# Designing a Minibinder for a Bacterial Anti-Sigma Factor Antagonist

The target is a bacterial anti-sigma factor antagonist.

Target sequence: MDLGLESSERDGFSVLAVSGEVDVATVPRLREQLHGLVAAGSTRIIVDLDSVDFLDSTGLGVLVGALKRVRSHDGTLSLVCTQPRIRKVFEVTGLTKVFDLFDSVDEAVAGTEG

Starting binder sequence: SDELEEIIEDVEETLAFIEKLIENLKKKLKKAGDEDAEFIREMIKFDENDARKYRKHLKRLREELRRRQ

Predicted complex (target, then binder):
Amino acid sequence: MDLGLESSERDGFSVLAVSGEVDVATVPRLREQLHGLVAAGSTRIIVDLDSVDFLDSTGLGVLVGALKRVRSHDGTLSLVCTQPRIRKVFEVTGLTKVFDLFDSVDEAVAGTEG
Amino acid sequence: SDELEEIIEDVEETLAFIEKLIENLKKKLKKAGDEDAEFIREMIKFDENDARKYRKHLKRLREELRRRQ
């Protein structure tokens, strides 16, 4: 069971690259990292899911919680995901209406006003 | 501690989200085509298993909180 988390900065955005499996066993690490970014004052966040192998509803719940927190600080949280199987998770749950999904970090930066 | 209480609150919020999502997925399953129906059934199965795990985790966290008081 592997989860990889790497944070970086890009054009004023905090980018969190997620790799591996996001499920009930690994989600506490994802939650802590996102909470830490918001607590440190990050208000423009991109979560890059393009290296994620598996994403279940516990992962979705953490992402929704993070979106709510950043929006309470007038910020944004966008997603990067090109994998059809992962995108289908967002589609069947109706969360494509909640999250902006982009094909790349570059597009997420360009698609979000600074 | 305040940190443990925050963790409990986050876990409670996630559990509530999963339970609501299961309810909504079951409604969508009634209208789904064959392709989506199988995908949705698998999601419900995983979500119900995850909800059981989250309830156990939450119980342990609440017991830990009581021990610290």
């Amino acid at each position: 069971m592997d989860l990889g988390l790497e944070s970086s900065e890009r054009d004023g955005f905090s980018v969190l690259a997620v790799s591996g499996e996001v499920d009930v066993a690994t989600v506490p690490r994802l939650r802590e990292q996102l909470h830490g970014l918001v607590a440190a004052g990050s208000t423009r966040i991109i979560v890059d899911l393009d290296s994620v192998d598996f994403l279940d509803s516990t992962g979705l719940g953490v992402l929704v919680g993070a979106l709510k927190r950043v929006r309470s600080h007038d910020g944004t949280l966008s997603l990067v995901c090109t994998q059809p199987r992962i995108r289908k998770v967002f589609e069947v749950t109706g969360l494509t209406k909640v999250f902006d999904l982009f094909d790349s970090v570059d597009e997420a930066v360009a698609g979000t006003e600074g | 501690s305040d940190e443990l209480e925050e963790i409990i609150e986050d876990v409670e919020e996630t559990l509530a989200f999963i339970e609501k999502l299961i309810e909504n997925l079951k409604k969508k399953l009634k209208k789904a085509g064959d392709e989506d129906a199988e995908f949705i059934r698998e999601m419900i199965k995983f979500d119900e298993n995850d909800a059981r795990k989250y309830r156990k985790h939450l119980k342990r966290l609440r017991e830990e909180l009581r021990r610290r008081q």

All structures and outcomes here are computed rather than measured, with each effect judged by comparing how the predicted interfaces score.

## Step 1: Phe39→Asp

The substitution Phe39→Asp in the binder's second helix scores below the starting design, which remains the parent sequence. The phenylalanine lies against target Lys88, Val89 and Val92, whereas aspartate only grazes Lys88, and binder Asp36 loses its salt bridge to that lysine. A short, charged side chain seems a poor cover for this largely nonpolar patch.

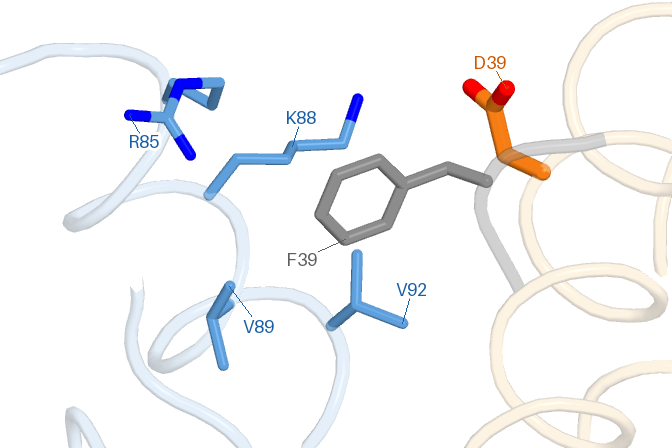
Phe39→Asp beside target Lys88, Val89 and Val92, with the old side chain in gray, the new one in orange and target residues in blue. Only one of the repeated predictions is pictured each time, with dashes for its possible hydrogen bonds; the text counts only contacts that most of the models share.

## Step 2: Asp50→Asn and Tyr54→Leu

Together, Asp50→Asn and Tyr54→Leu give a predicted gain, and both enter the parent sequence. Binder Asp50 sits close to the like charge of target Asp56. Neutral asparagine forms a hydrogen bond there instead, while still touching target Val24 and Thr58. Leu54 keeps the tyrosine's contact with Val24 but not with Thr58. Relief of charge repulsion is a plausible cause, although neither substitution is tested alone.

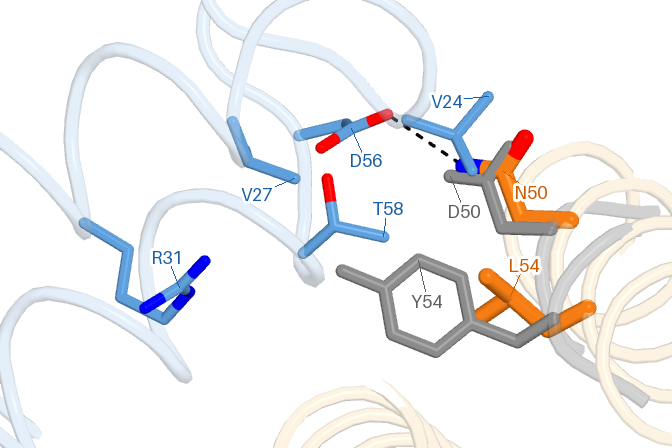
Asp50→Asn and Tyr54→Leu near target Val24, Asp56 and Thr58.

## Step 3: Asp10→Tyr, Phe46→Tyr and Asn50→Arg

With Asp10→Tyr, Phe46→Tyr and Asn50→Arg, the predicted effect is neutral, so the parent sequence stays. Tyr10 rests on target Arg31, as the aspartate does. Tyr46 keeps its predecessor's contacts with target Phe54 and Asp56 and adds a hydrogen bond to Asp56, but Arg50 gives up the asparagine's bond to the same residue. These changes may simply cancel.

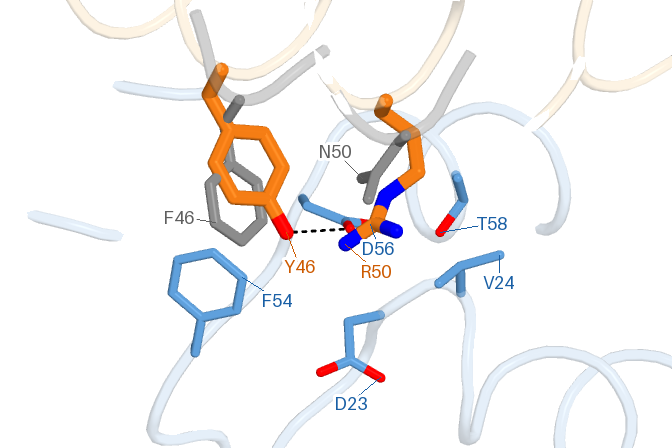
Asn50→Arg and Phe46→Tyr near target Val24, Phe54, Asp56 and Thr58.

## Step 4: Phe39→Asp

Made in the current parent sequence, Phe39→Asp brings a large predicted loss and is discarded. This time the aspartate has no lasting contact with the target. The ring's packing on target Lys88, Val89 and Val92 disappears, as do the salt bridge from binder Asp36 and the contact of binder Met43 with target Thr93. The phenylalanine appears to steady its neighbors too.

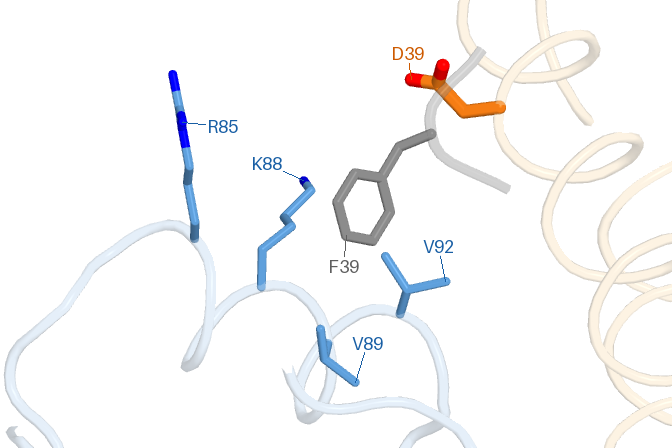
Phe39→Asp with target Arg85, Lys88, Val89 and Val92.

## Step 5: Leu54→Ile

The binder carrying Leu54→Ile scores below the parent sequence and is set aside. Both isomers touch target Val24, but binder Asn50 now loses its own contact with that valine. Isoleucine branches close to the backbone and suits helices less well than leucine, which could shift the local fit.

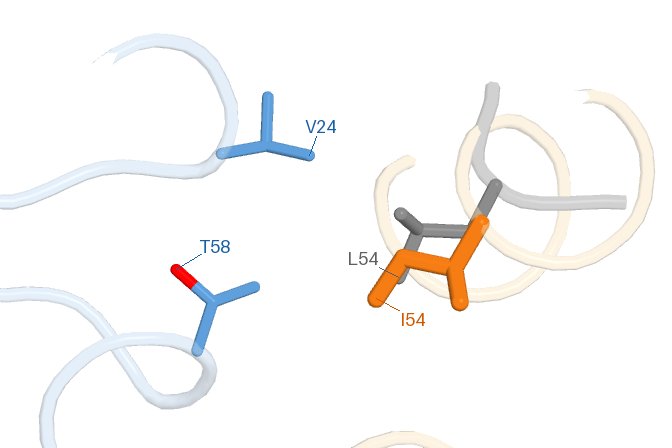
Leu54→Ile beside target Val24 and Thr58.

## Step 6: Leu21→Val, Ile40→Arg and Met43→Glu

The predicted effect of Leu21→Val, Ile40→Arg and Met43→Glu is strongly negative, and none is kept. In the first helix, binder Leu21 spans target Ser57 and Thr93, while the shorter valine reaches only Thr93. Glu43 loses the methionine's packing on Thr93 and merely brushes target Ser57 and Val89. Arg40 replaces a faint contact with target Val92 by a hydrogen bond to its backbone, but this probably cannot offset thinner packing and a carboxylate among nonpolar groups.

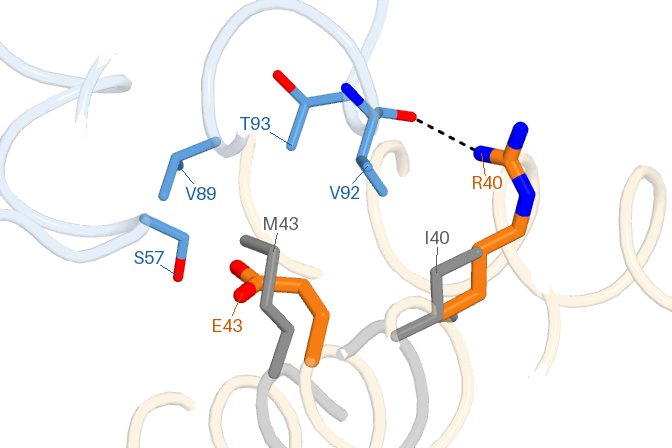
Met43→Glu and Ile40→Arg near target Ser57, Val89, Val92 and Thr93.

## Step 7: Asp36→Phe

On its own, Asp36→Phe causes a large predicted loss, leaving the parent sequence unchanged. The binder's aspartate forms a salt bridge with target Lys88. Phenylalanine can lie along the lysine but cannot pair with its charge. Since no other contact changes, the lost charge pair is the likeliest explanation.

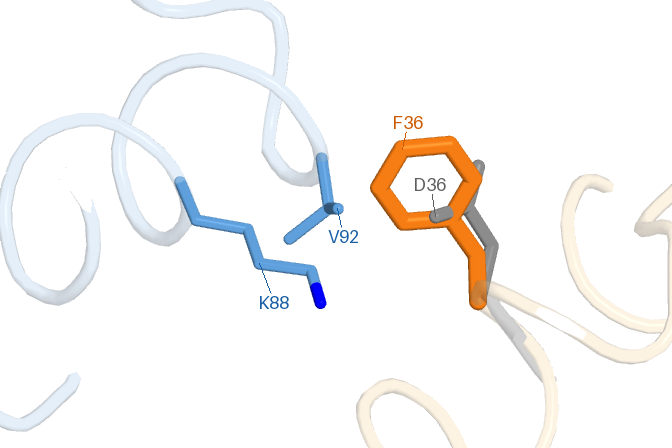
Asp36→Phe beside target Lys88 and Val92.

## Step 8: Leu21→Ser and Lys28→Ile

The pair Leu21→Ser and Lys28→Ile scores far below the parent sequence and is dropped. Serine hydrogen-bonds to target Ser57 but gives up the leucine's packing on Ser57 and Thr93. Ile28 only skims target Val92 and Thr93, whereas the lysine rests on Val92. As in step 6, shortening binder residue 21 accompanies a loss, suggesting that its bulk matters, though other substitutions are present both times.

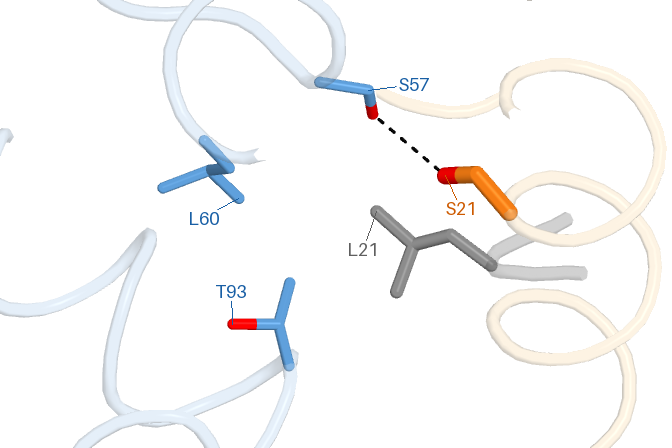
Leu21→Ser near target Ser57, Leu60 and Thr93.

## Step 9: Ile18→Val, Lys28→Arg and Asp47→Ala

For Ile18→Val, Lys28→Arg and Asp47→Ala, the predicted effect is positive, and all three join the parent sequence. Val18 preserves the isoleucine's contacts with target Ser57 and Thr58. Arg28 trades packing on target Val92 for a hydrogen bond to its backbone, despite the like charge of target Lys97 nearby. Ala47 surrenders the aspartate's hydrogen bond to Ser57, and binder Asn50 now bonds to that serine instead. The rearranged polar contacts may help, but no single substitution can be credited.

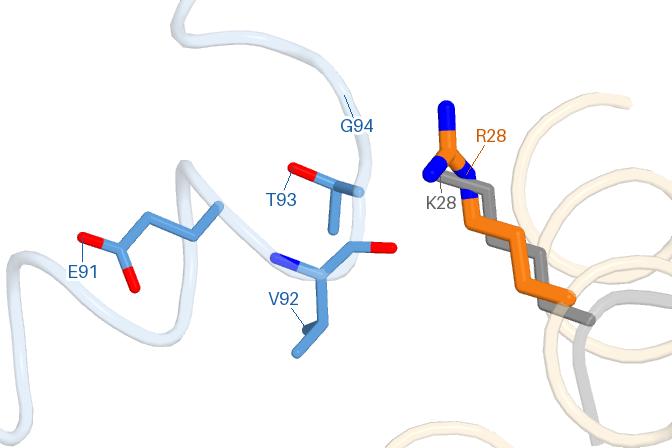
Lys28→Arg near target Glu91, Val92, Thr93 and Gly94.

## Step 10: Val18→His, Phe39→Tyr and Ile40→Trp

Combining Val18→His, Phe39→Tyr and Ile40→Trp produces a large predicted loss, and the variant is discarded. In the parent sequence, Val18 meets target Ser57 and Thr58, Phe39 covers target Lys88, Val89 and Val92, and Ile40 also touches Val92. The variant has no reliable placement on the target, so its contacts cannot be read. Every replacement is larger, making crowding one possibility.

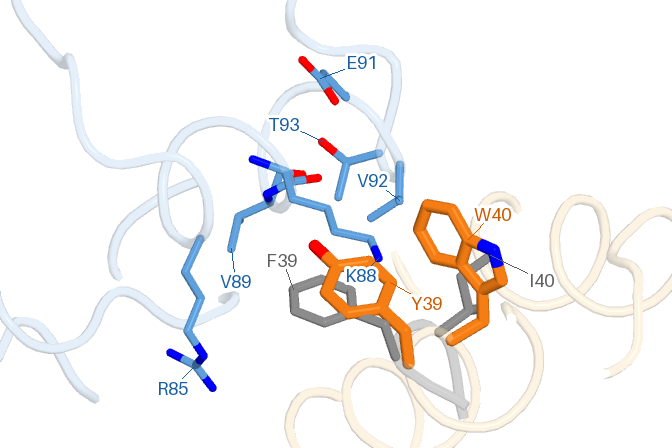
Phe39→Tyr and Ile40→Trp, overlaid on the parent's pose, near target Lys88, Val89 and Val92.

## Step 11: Phe17→Glu and Leu25→Ala

With Phe17→Glu and Leu25→Ala, the binder scores far below the parent sequence, which is retained. Binder Phe17 normally covers target Leu60, Gly61 and Val64, and Leu25 leans on target Thr93. The variant's position is too uncertain to assign new contacts. Glutamate would bring charge to a hydrophobic surface, while alanine would shorten the reach toward Thr93, and either could contribute.

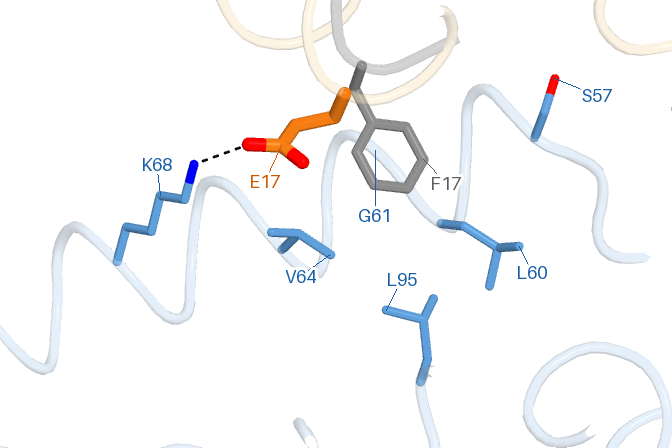
Phe17→Glu near target Leu60, Gly61 and Val64.

## Step 12: Phe17→Gln and Arg28→Lys

The substitutions Phe17→Gln and Arg28→Lys have a strongly negative predicted effect and are not carried forward. Again the binder finds no dependable pose. The ring that covers target Leu60, Gly61 and Val64 is gone, as is the arginine that bonds to the backbone of target Val92. Earlier parent sequences dock with Lys28, so suspicion falls mainly on position 17, where even an uncharged polar side chain seems inadequate.

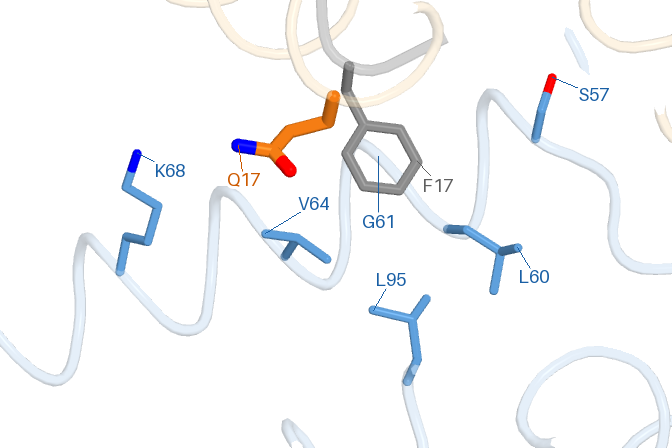
Phe17→Gln near target Leu60, Gly61 and Val64.

## Step 13: Leu25→Ile, Asn50→Trp and Lys53→Ser

Introducing Leu25→Ile, Asn50→Trp and Lys53→Ser leads to a large predicted loss, so the parent sequence stands. There, Leu25 touches target Thr93, Lys53 grazes target Val24, and Asn50 hydrogen-bonds to target Asp56 and Ser57. No trustworthy arrangement emerges for the variant. A rigid indole may fit poorly in the asparagine's polar niche, even though flexible arginine is tolerated in step 3, but the substitutions cannot be separated.

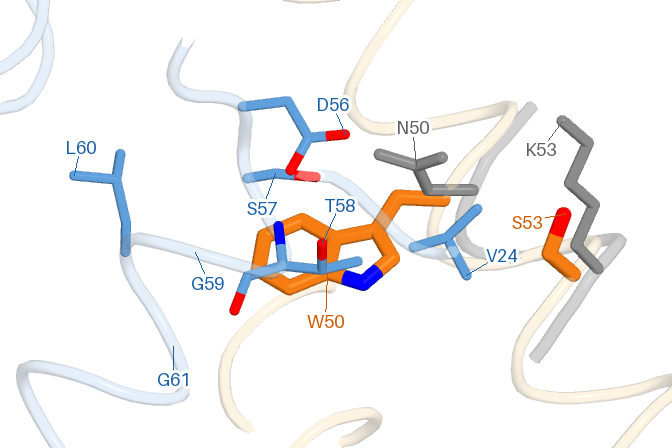
Asn50→Trp and Lys53→Ser, overlaid on the parent's pose, near target Val24, Asp56, Ser57 and Thr58.

## Step 14: Asp10→Phe and Thr14→Leu

The binder with Asp10→Phe and Thr14→Leu scores above the parent sequence and replaces it. Phe10 keeps the aspartate's contact with target Arg31 and extends to target Val62. Leu14 gives up the threonine's hydrogen bond to Arg31, retains target Thr58 and reaches target Gly61. Because glycine has no side chain, it leaves room for a nonpolar group to approach the target's helix closely. Together, the substitutions plausibly extend the hydrophobic surface next to binder Phe17.

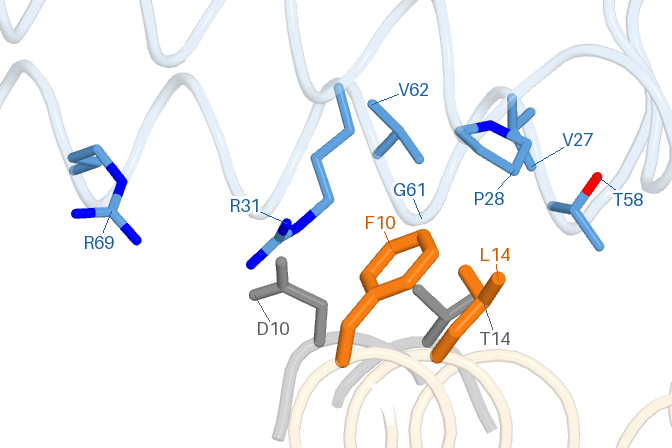
Thr14→Leu and Asp10→Phe near target Arg31, Thr58, Gly61 and Val62.

## Step 15: Phe39→Glu

For Phe39→Glu, the predicted effect is negative, and phenylalanine stays in the parent sequence. Glutamate is long enough to touch target Lys88 and Val92, but it loses the ring's contacts with target Arg85 and Val89. Although the target's lysine and arginine might seem to invite an acid, neither aspartate nor glutamate forms a salt bridge from here. Nonpolar coverage appears to matter more.

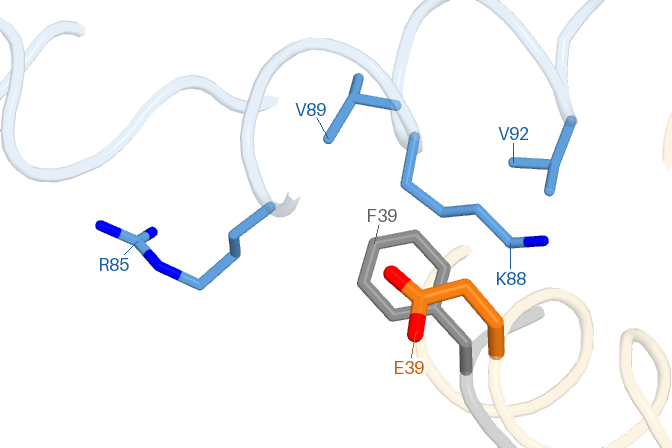
Phe39→Glu with target Arg85, Lys88, Val89 and Val92.

## Step 16: Phe46→Gly

The substitution Phe46→Gly yields a predicted gain and passes into the parent sequence. The binder's phenylalanine lies against target Phe54, whereas glycine makes no persistent contact, and nothing is gained elsewhere. The contacts do not explain this result, especially as glycine usually destabilizes helices. It does suggest that the aromatic pairing is dispensable.

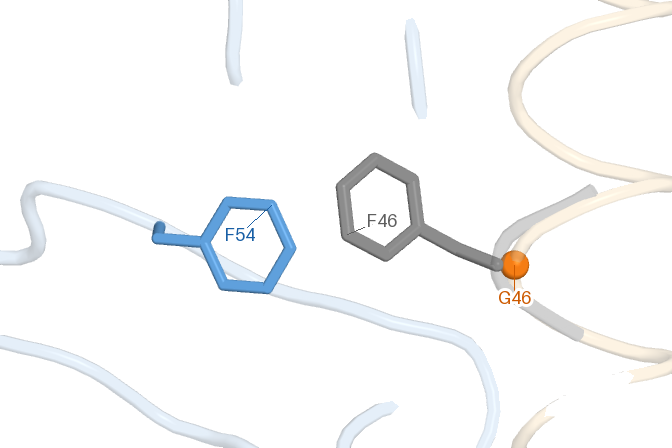
Phe46→Gly beside target Phe54.

## Step 17: Phe17→Gly and Phe39→Leu

Together, Phe17→Gly and Phe39→Leu score far below the parent sequence, and both are dropped. Gly17 leaves target Leu60, Gly61 and Val64 without their aromatic partner, and binder Phe10 slips off target Val62. Leu39 still touches target Lys88 and Val92 but misses Val89. Packing thins on both binder helices, so the loss cannot be assigned to either alone.

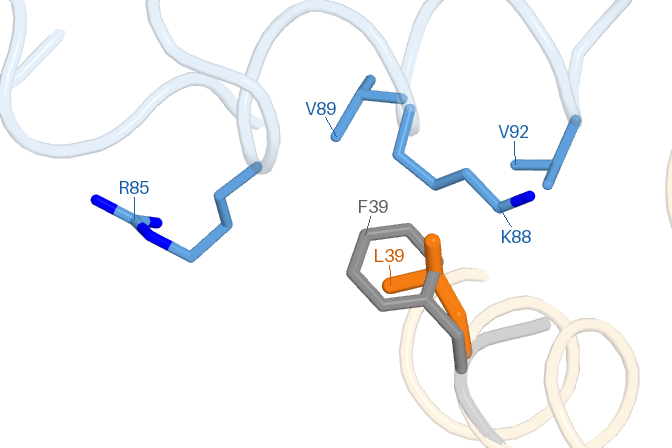
Phe39→Leu near target Lys88, Val89 and Val92.

## Step 18: Glu6→Asp and Leu54→Asn

The pair Glu6→Asp and Leu54→Asn gives a predicted loss and is not kept. Binder Glu6 only brushes target Arg31, and the shorter aspartate has no stable contact. Leu54 lightly touches target Val24 and Thr58, while asparagine grazes only Thr58. Such marginal contacts explain little, but both replacements favor helices less than the originals, which may play a part.

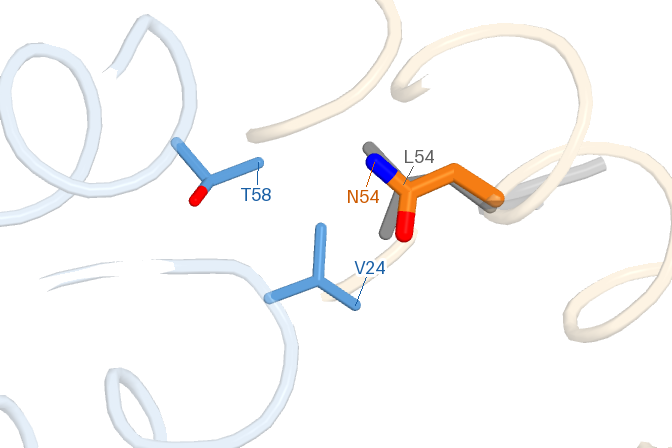
Leu54→Asn beside target Val24 and Thr58.

## The final design

The best design is the parent sequence formed in step 16. It scores far above the starting design and has a confidently predicted interface. It carries Asp10→Phe, Thr14→Leu, Ile18→Val, Lys28→Arg, Phe46→Gly, Asp47→Ala, Asp50→Asn and Tyr54→Leu.

Final binder sequence: SDELEEIIEFVEELLAFVEKLIENLKKRLKKAGDEDAEFIREMIKGAENNARKLRKHLKRLREELRRRQ

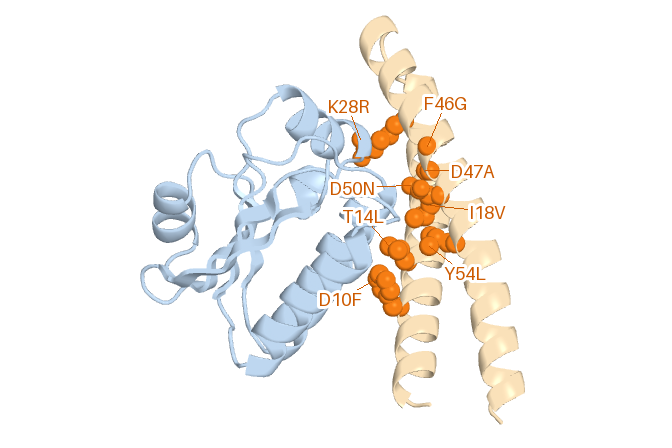
The final complex, with the target in pale blue, the binder in pale orange and side chains that differ from the start as orange spheres.

## What this target wants from a binder

The predictions favor a nonpolar face along the binder's first helix. Phe10 covers target Pro28, Arg31 and Val62, Leu14 meets target Thr58 and Gly61, and Phe17 lies over target Leu60, Gly61 and Val64. Farther along, compact Val18 touches target Ser57, Leu21 spans Ser57 and Thr93, and Leu25 and Arg28 rest on Thr93.

On the second helix, they favor phenylalanine at position 39 against target Lys88, Val89 and Val92, supported by hydrophobic Ile40 and Met43. Polar groups are favored where they have specific partners: an acid at binder position 36 for target Lys88, and a neutral amide at 50 for target Asp56 and Ser57. Binder positions 46 and 47 can be small, and leucine is preferred to isoleucine at 54.

The clearest changes to avoid are an acid at binder position 39 and loss of the Asp36 salt bridge. Evidence from combined substitutions also argues against removing the ring at 17, shortening Leu21, placing an acid at 50 beside target Asp56, or adding bulky rings at 18, 40 and 50.